A binder for this universal stress protein from a Syntrophomonadaceae bacterium must cover a mixed surface, where a helix lies beside β-strands and charged side chains sit among aromatic and aliphatic ones. The chemical problem is to bury the nonpolar groups without stranding the polar ones. The binder is a nanobody, and all structures and binding effects described here are computed rather than measured.

Target sequence: MLKKIMVAYDEHLGAVKALDLAIEIAKSVGGEIYIVSAYMTIDNPSRHAFLETLQAEAAERVLREGITVYTKLQAGGKVLGETLVRNAEDLLVDLVVIGTHNRGAIGKIMFGSVSDYVVRNVKCPVLIVK

Starting nanobody: QVQLQESGGGLVQPGGSLRLSCAASGSTISGYEVGWYRQAPGKQREPVAISTSGGRTAYAEPVKGRFTISRDNAQNKVYLQMNSLKPEDTAVYYCWLWDYNGVEPSWGQGTQVTVSS

The two are predicted to dock like this:
């Protein structure tokens, strides 16, 4: 049962598609959505403010659908993917939904360092949205 | 260990107003995500409002324009101002907080709001 759905969310285009798909899944199963964004340092306030804006916009989209949503802007160490994996494990999420960057080698899906870490290390099902 | 205590609920006539308060202890609300949700008898809980760590707000469609979430970081409290109340707003209202060290969001025991003539 896919009751707890985590969306790893940031500014990349695939994140919006990932959120939209997560919303459709949550509607189908009566699930709730956890929007989690990670950042490396509190010494970069412009990054923090930017991610806050993205989270507010994402949360509003989920709220409009009547879906229970929580947001977290999580400070982490230099391996931000580890922070996301830890959050997914601690919450016992049923599904992680994450977008791709669509950059790099011809004909290949390119992950950023964060999404690559999450895909390789999280223990629950992962839905990758292109 | 975060503890949340909601208050300010009660019986109110349609069109009336209430202000809910949520006192937090065991963690500061400053810099963390807070929000409100509600649950009516026999229904699934539904979201009401969110205030992000930077103070941006978002509202569920049924309450948009009538409810306002706010915070007082100095007193470590979250508020929900509810105006133009309707019978459909009758529910137990819960605040939640998800701090830096929290495994999952914390929530309180709720406060009952009843909108009835």

Numbering is sequential along each chain, not by an antibody scheme. Target residues are labelled as such, and all others belong to the binder. Each design is built on and compared with the reference, the best design so far.

## Design 1: W98R

Q: In CDR3, W98 packs against target Y34, Y70, T71, K72 and L91. True or false: W98R would boost predicted affinity.

A: True, predicted affinity goes up, and this becomes the reference. R98 keeps the contact with target Y70 and hydrogen-bonds to the backbone of target T71. Elsewhere, Y59 gains a backbone hydrogen bond to target E60, while R45 and S53 lose polar contacts. The new bonds may offset the lost packing, though the contacts give no single explanation.

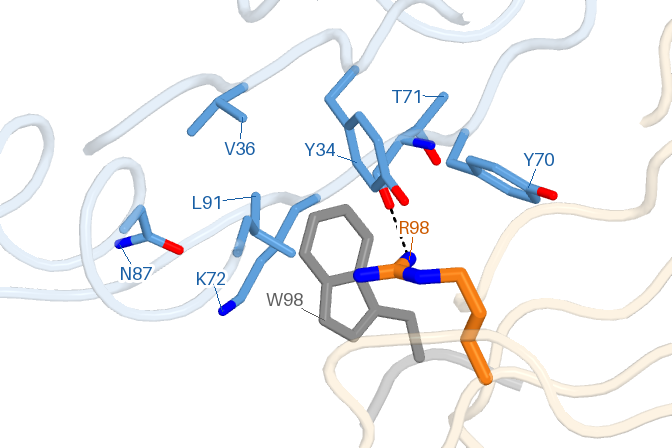
W98R is shown near target Y34, Y70, T71, K72 and L91, with the old side chain gray, the new one orange and target residues blue. Dashes in these pictures mark polar contacts in a single prediction; the discussion ignores those that don't recur across predictions.

## Design 2: R56H/A58R

Q: In CDR2, R56 lies against target E52, T53 and A56, and A58 against target A59 and E60, all on a helix. Judge R56H/A58R: does predicted binding drop?

A: Yes, it drops steeply, and no reliable binding mode emerges. Histidine may lack the reach and charge to suit target E52, or arginine may crowd the helix.

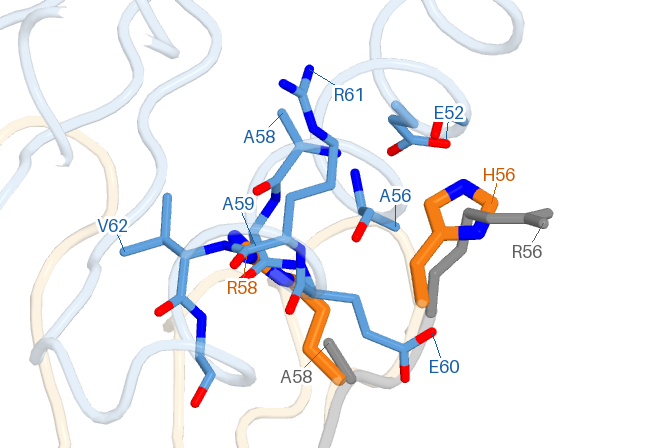
R56H/A58R is laid onto the earlier pose near target E52, T53, A56, A59 and E60.

## Design 3: E33A/I50R

Q: E33 in CDR1 touches target Y70 and hydrogen-bonds to both the side chain and backbone of target T71. I50 in CDR2 meets target L63. Is E33A/I50R a weaker or stronger predicted partner?

A: Much weaker, it appears, with no dependable placement. Alanine cannot make glutamate's side-chain hydrogen bonds, and arginine puts a charge against leucine. Either could be responsible.

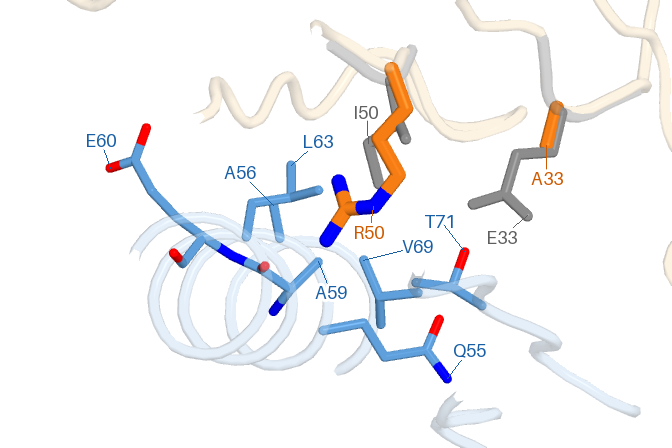
E33A/I50R is laid onto the earlier pose near target L63, V69 and T71.

## Design 4: S53P/R98Q

Q: S53 in CDR2 has no consistent target contact, while R98 engages target Y70 and T71. Does S53P/R98Q help or harm predicted binding?

A: It harms it greatly, leaving the complex uncertain. Proline may distort CDR2, or glutamine may cover target Y70 poorly.

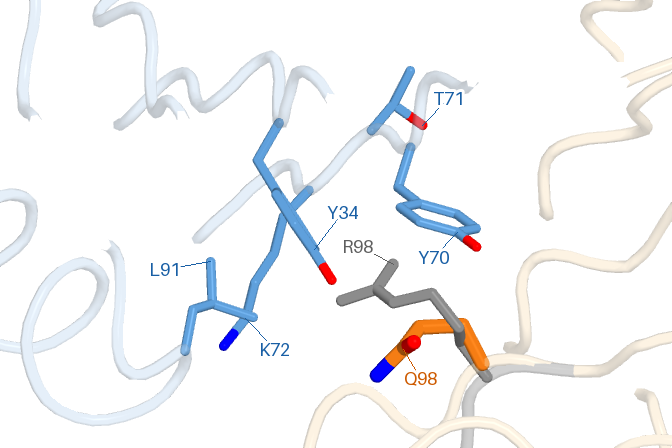
R98Q is laid onto the earlier pose near target Y34, Y70, T71 and K72.

## Design 5: A58S

Q: The methyl group of A58 sits by target A59 and E60. Does A58S do anything to predicted binding at all?

A: Yes, it weakens it sharply, and the binder finds no convincing position. Serine adds only a hydroxyl, which suggests a close, nonpolar fit where a polar group pays for losing its water.

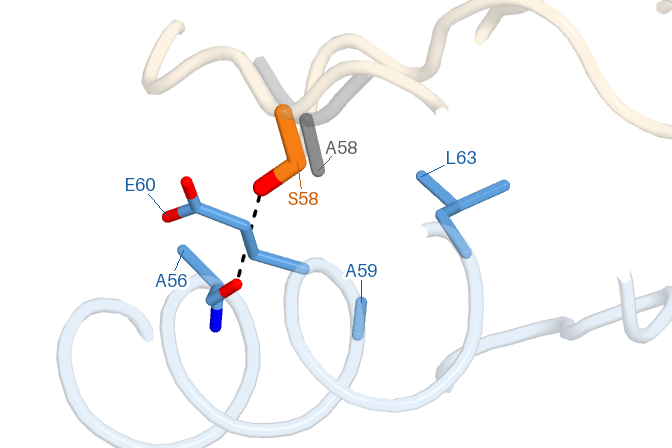
A58S is shown beside target A56, A59, E60 and L63.

## Design 6: S53P/R56S

Q: S53 makes no lasting contact, and R56 rests on target E52, T53 and A56. True or false: S53P/R56S would raise predicted affinity.

A: False; predicted affinity falls a long way, and the docking becomes unreliable. Serine is probably too short to cover the helix, but proline could also be at fault.

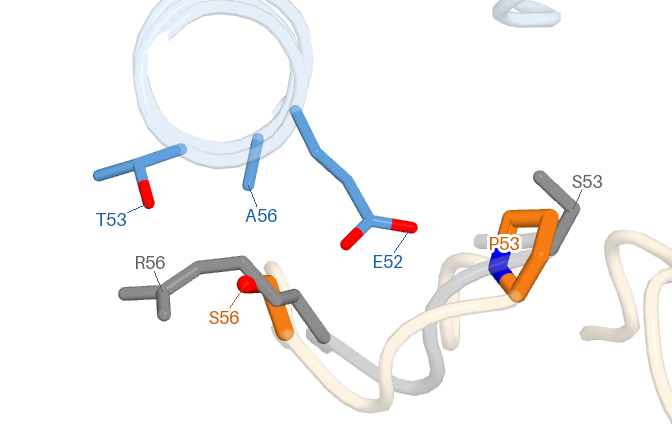
S53P/R56S is shown near target E52, T53 and A56.

## Design 7: R56S/R98Y

Q: R56 meets the target helix at E52, T53 and A56, and R98 meets the target strand at Y70 and T71. Judge R56S/R98Y: does predicted binding drop?

A: Yes, it drops heavily, with no trustworthy arrangement. Every design replacing R56 has fared badly, which hints that it matters, although it has never changed alone. Tyrosine's own effect is unresolved.

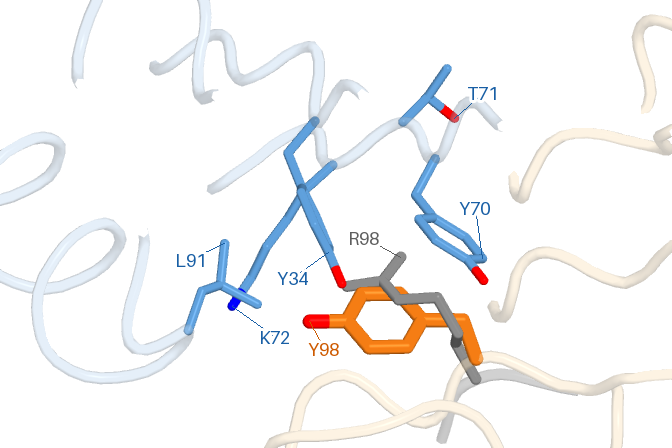
R98Y is shown near target Y34, Y70, T71, K72 and L91.

## Design 8: E104F

Q: E104 in CDR3 forms a salt bridge with target K4. Is E104F a weaker or stronger predicted partner?

A: Weaker, it appears. F104 makes no persistent target contact, so the likely cost is a charge pair lost without any packing in return.

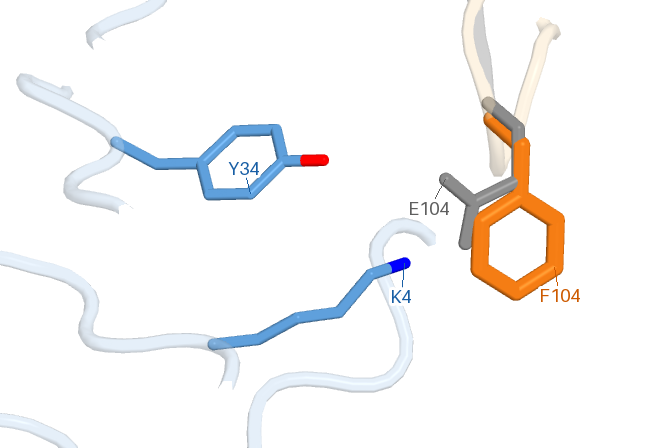
E104F is shown near target K4 and Y34.

## Design 9: A58M

Q: A58 nestles against target A59 and E60. Plainly put, does A58M help or harm predicted binding?

A: It harms it severely, and the model cannot place the binder with confidence. Methionine is nonpolar but long. Together with the serine and arginine results, this suggests the position needs to be both small and nonpolar.

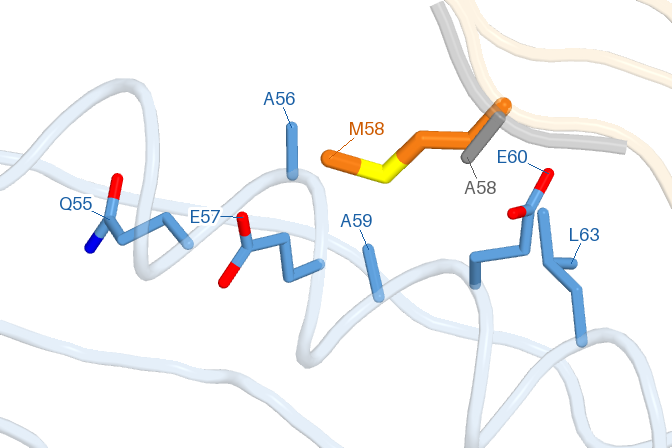
A58M is laid onto the earlier pose near target A56, A59, E60 and L63.

## Design 10: G102S/V103P

Q: In CDR3, G102 has no regular target contact and V103 touches target L92. Does G102S/V103P change predicted binding at all?

A: Yes, it strengthens it, and both substitutions join W98R in the new reference. S102 still has no stable contact, but P103 packs against target L91 and L92 and its backbone hydrogen-bonds to target K4. Both substitutions restrict backbone motion and may steady the loop, so neither earns the credit alone.

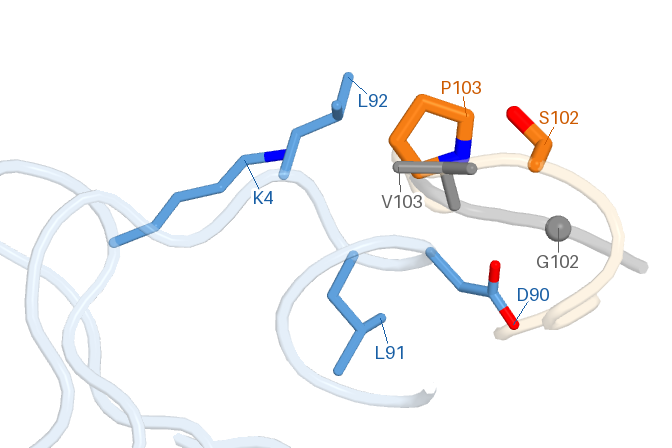
G102S/V103P is shown near target K4, D90, L91 and L92.

## Design 11: P105R

Q: P105 in CDR3 lies against target Y70. True or false: P105R would boost predicted affinity.

A: False; predicted affinity plunges, and no credible complex remains. Proline probably both shapes the loop and offers the tyrosine ring a compact nonpolar surface, roles that flexible, charged arginine fills poorly.

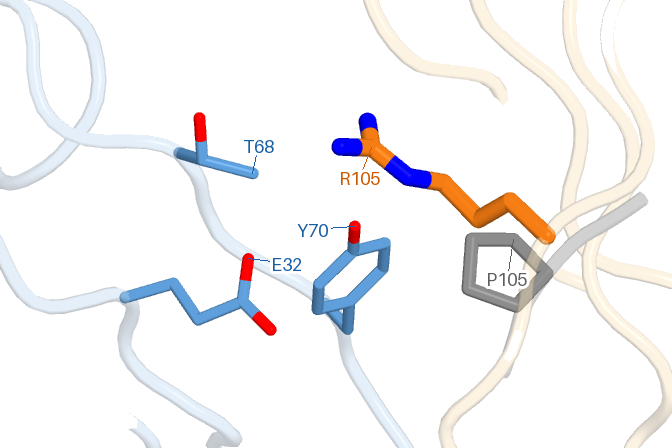
P105R is shown near target E32, T68 and Y70.

## Design 12: S53Q/R98W

Q: S53 lacks a steady partner, and R98 now just packs against target Y70. Judge S53Q/R98W: does predicted binding drop?

A: No, it climbs, and this becomes the reference. Q53 touches target L73 and hydrogen-bonds to its backbone. W98 again spreads over target Y34, Y70, K72 and L91, and a like-charge approach between E104 and target E32 disappears. Since arginine beat tryptophan in design 1, the gain may come from glutamine's reach, or from tryptophan better suiting the altered CDR3.

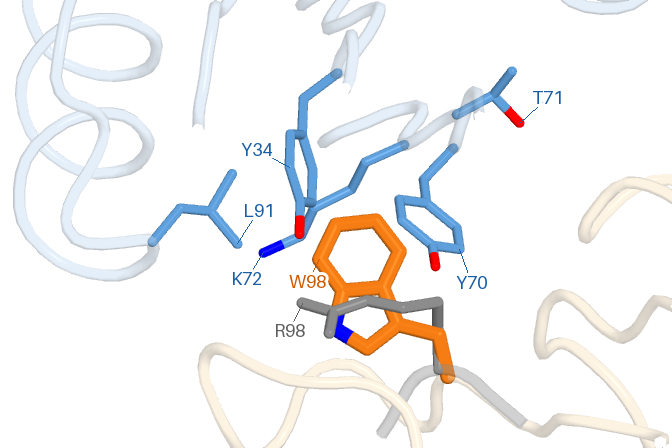
R98W is shown among target Y34, Y70, T71, K72 and L91.

## Design 13: Y100E

Q: Y100 in CDR3 hydrogen-bonds to the backbone of target T71 and packs against target K72. Is Y100E a weaker or stronger predicted partner?

A: Far weaker, it appears. E100 still touches target K72 and bonds to it through its own backbone, but forms no salt bridge and loses the bond to target T71. Q53 also leaves target L73, and R56 loses its salt bridge with target E52. Tyrosine may help hold the whole binder in register.

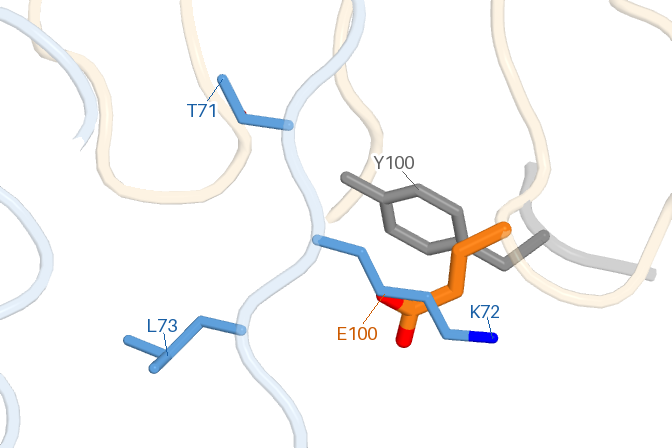
Y100E is shown beside target T71, K72 and L73.

## Design 14: E33L/P103V

Q: E33 touches target Y70 and hydrogen-bonds to target T71, while P103 engages target K4, L91 and L92. Does E33L/P103V help or harm predicted binding?

A: Neither, really, so the reference stays. L33 retains only the packing on target Y70, and V103 keeps target K4 and L92 but not L91. Q53 and Y100 lose hydrogen bonds to the strand, but new ones may compensate, from T52 and G54 to target E52 and from Y100 to target K72.

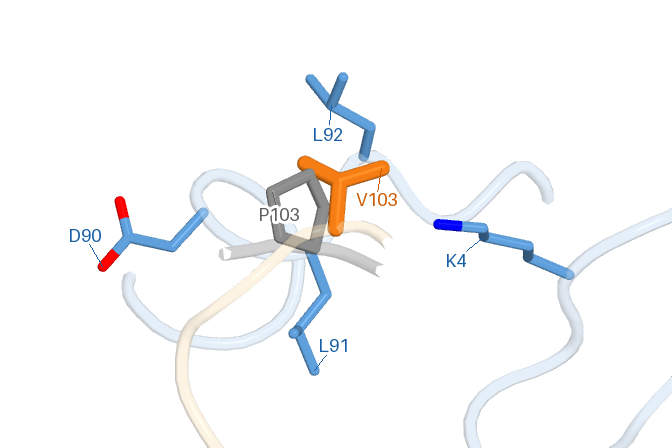
P103V is shown near target K4, D90, L91 and L92.

## Design 15: Y59F

Q: Y59 in CDR2 hydrogen-bonds through its backbone to target E60. Does Y59F do anything to predicted binding?

A: Not really; it is predicted to be neutral and is not kept. F59 only grazes target E60 and L63, and Q53 loses its packing on target L73. The tyrosine hydroxyl seems to contribute little.

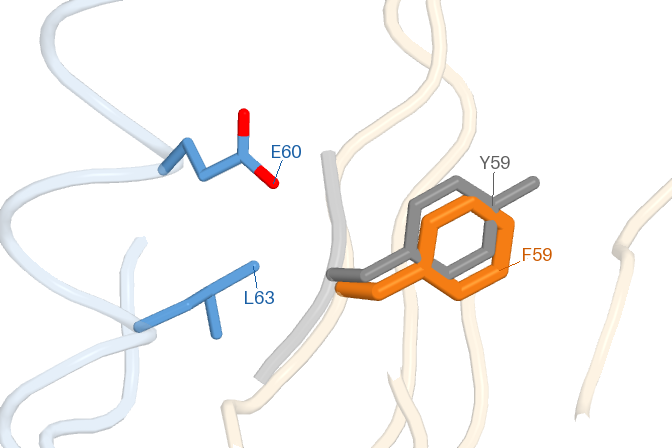
Y59F is shown near target E60 and L63.

## Design 16: T52R/P103V

Q: T52 in CDR2 just brushes target T71, and P103 contacts target K4, L91 and L92. True or false: T52R/P103V would boost predicted affinity.

A: False; predicted affinity goes far down. R52 forms a salt bridge with target E52, hydrogen-bonds to target Q55 and T71, and packs on target Q55 and A56. However, V103 trades the old contacts for target D90, Q53 leaves target L73, and E33 slips off target Y70. Because design 14 tolerated P103V, the likelier cause is bulky arginine shifting the binder.

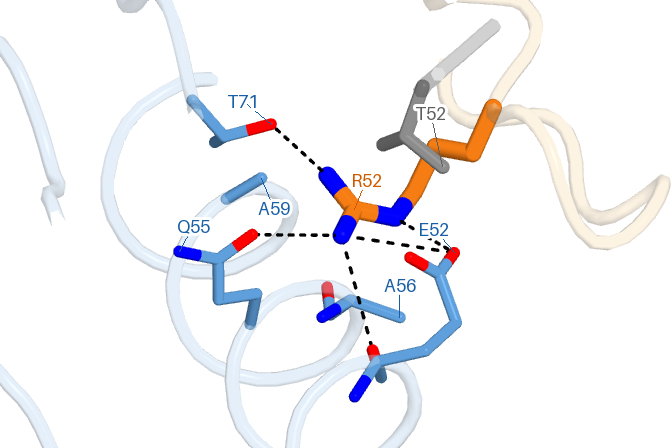
T52R is shown among target E52, Q55, A56, A59 and T71.

## Design 17: E33M/P103V

Q: E33 packs on target Y70 and T71 and hydrogen-bonds to the latter, while P103 meets target K4, L91 and L92. Judge E33M/P103V: does predicted binding drop?

A: No, it holds about steady, and the reference is unchanged. M33 keeps the packing without the hydrogen bonds, and V103 retains target K4 and L92. Y100 gains a backbone bond to target K72, while R56 loses its salt bridge. As with leucine, a sizeable nonpolar side chain seems able to stand in at position 33.

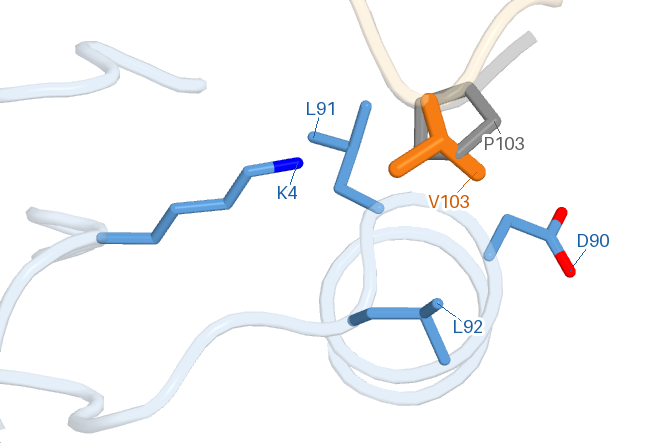
P103V is shown beside target K4, D90, L91 and L92.

## What this target wants

The best overall is design 12, which differs from the start by S53Q/G102S/V103P. It is predicted to bind far better than the starting nanobody, with a confidently modelled interface.

Final nanobody: QVQLQESGGGLVQPGGSLRLSCAASGSTISGYEVGWYRQAPGKQREPVAISTQGGRTAYAEPVKGRFTISRDNAQNKVYLQMNSLKPEDTAVYYCWLWDYNSPEPSWGQGTQVTVSS

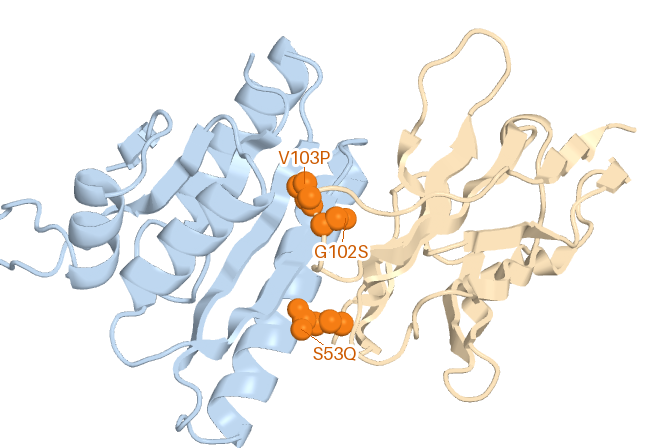
The whole final complex is shown with the target pale blue, the binder pale orange and side chains that differ from the start as orange spheres.

On the strands, the predictions favor surrounding target Y70 with E33, W96, W98 and P105, and bonding to the backbone of target T71 and L73 with Y100 and Q53. Position 98 can work as tryptophan or arginine, depending on context. Position 104 favors an acid facing target K4, and serine with proline at 102 and 103 suits the patch around target L91 and L92.

Along the helix, they favor small, nonpolar alanine at 58 and, less certainly, long, positive R56 by target E52 and nonpolar I50 against target L63. Framework residues complete the interface, untested by substitution: P47 packs on target L63 and the adjoining loop, while E61 and K64 form salt bridges with target R64 and E60, respectively.

There is predicted latitude for phenylalanine at 59, and for leucine or methionine at 33 paired with valine at 103. The predictions disfavor bulk or polarity at 58, glutamate at 100, phenylalanine at 104, arginine at 105, and probably arginine at 52. New contacts are expected to help only if the rest of the interface stays seated.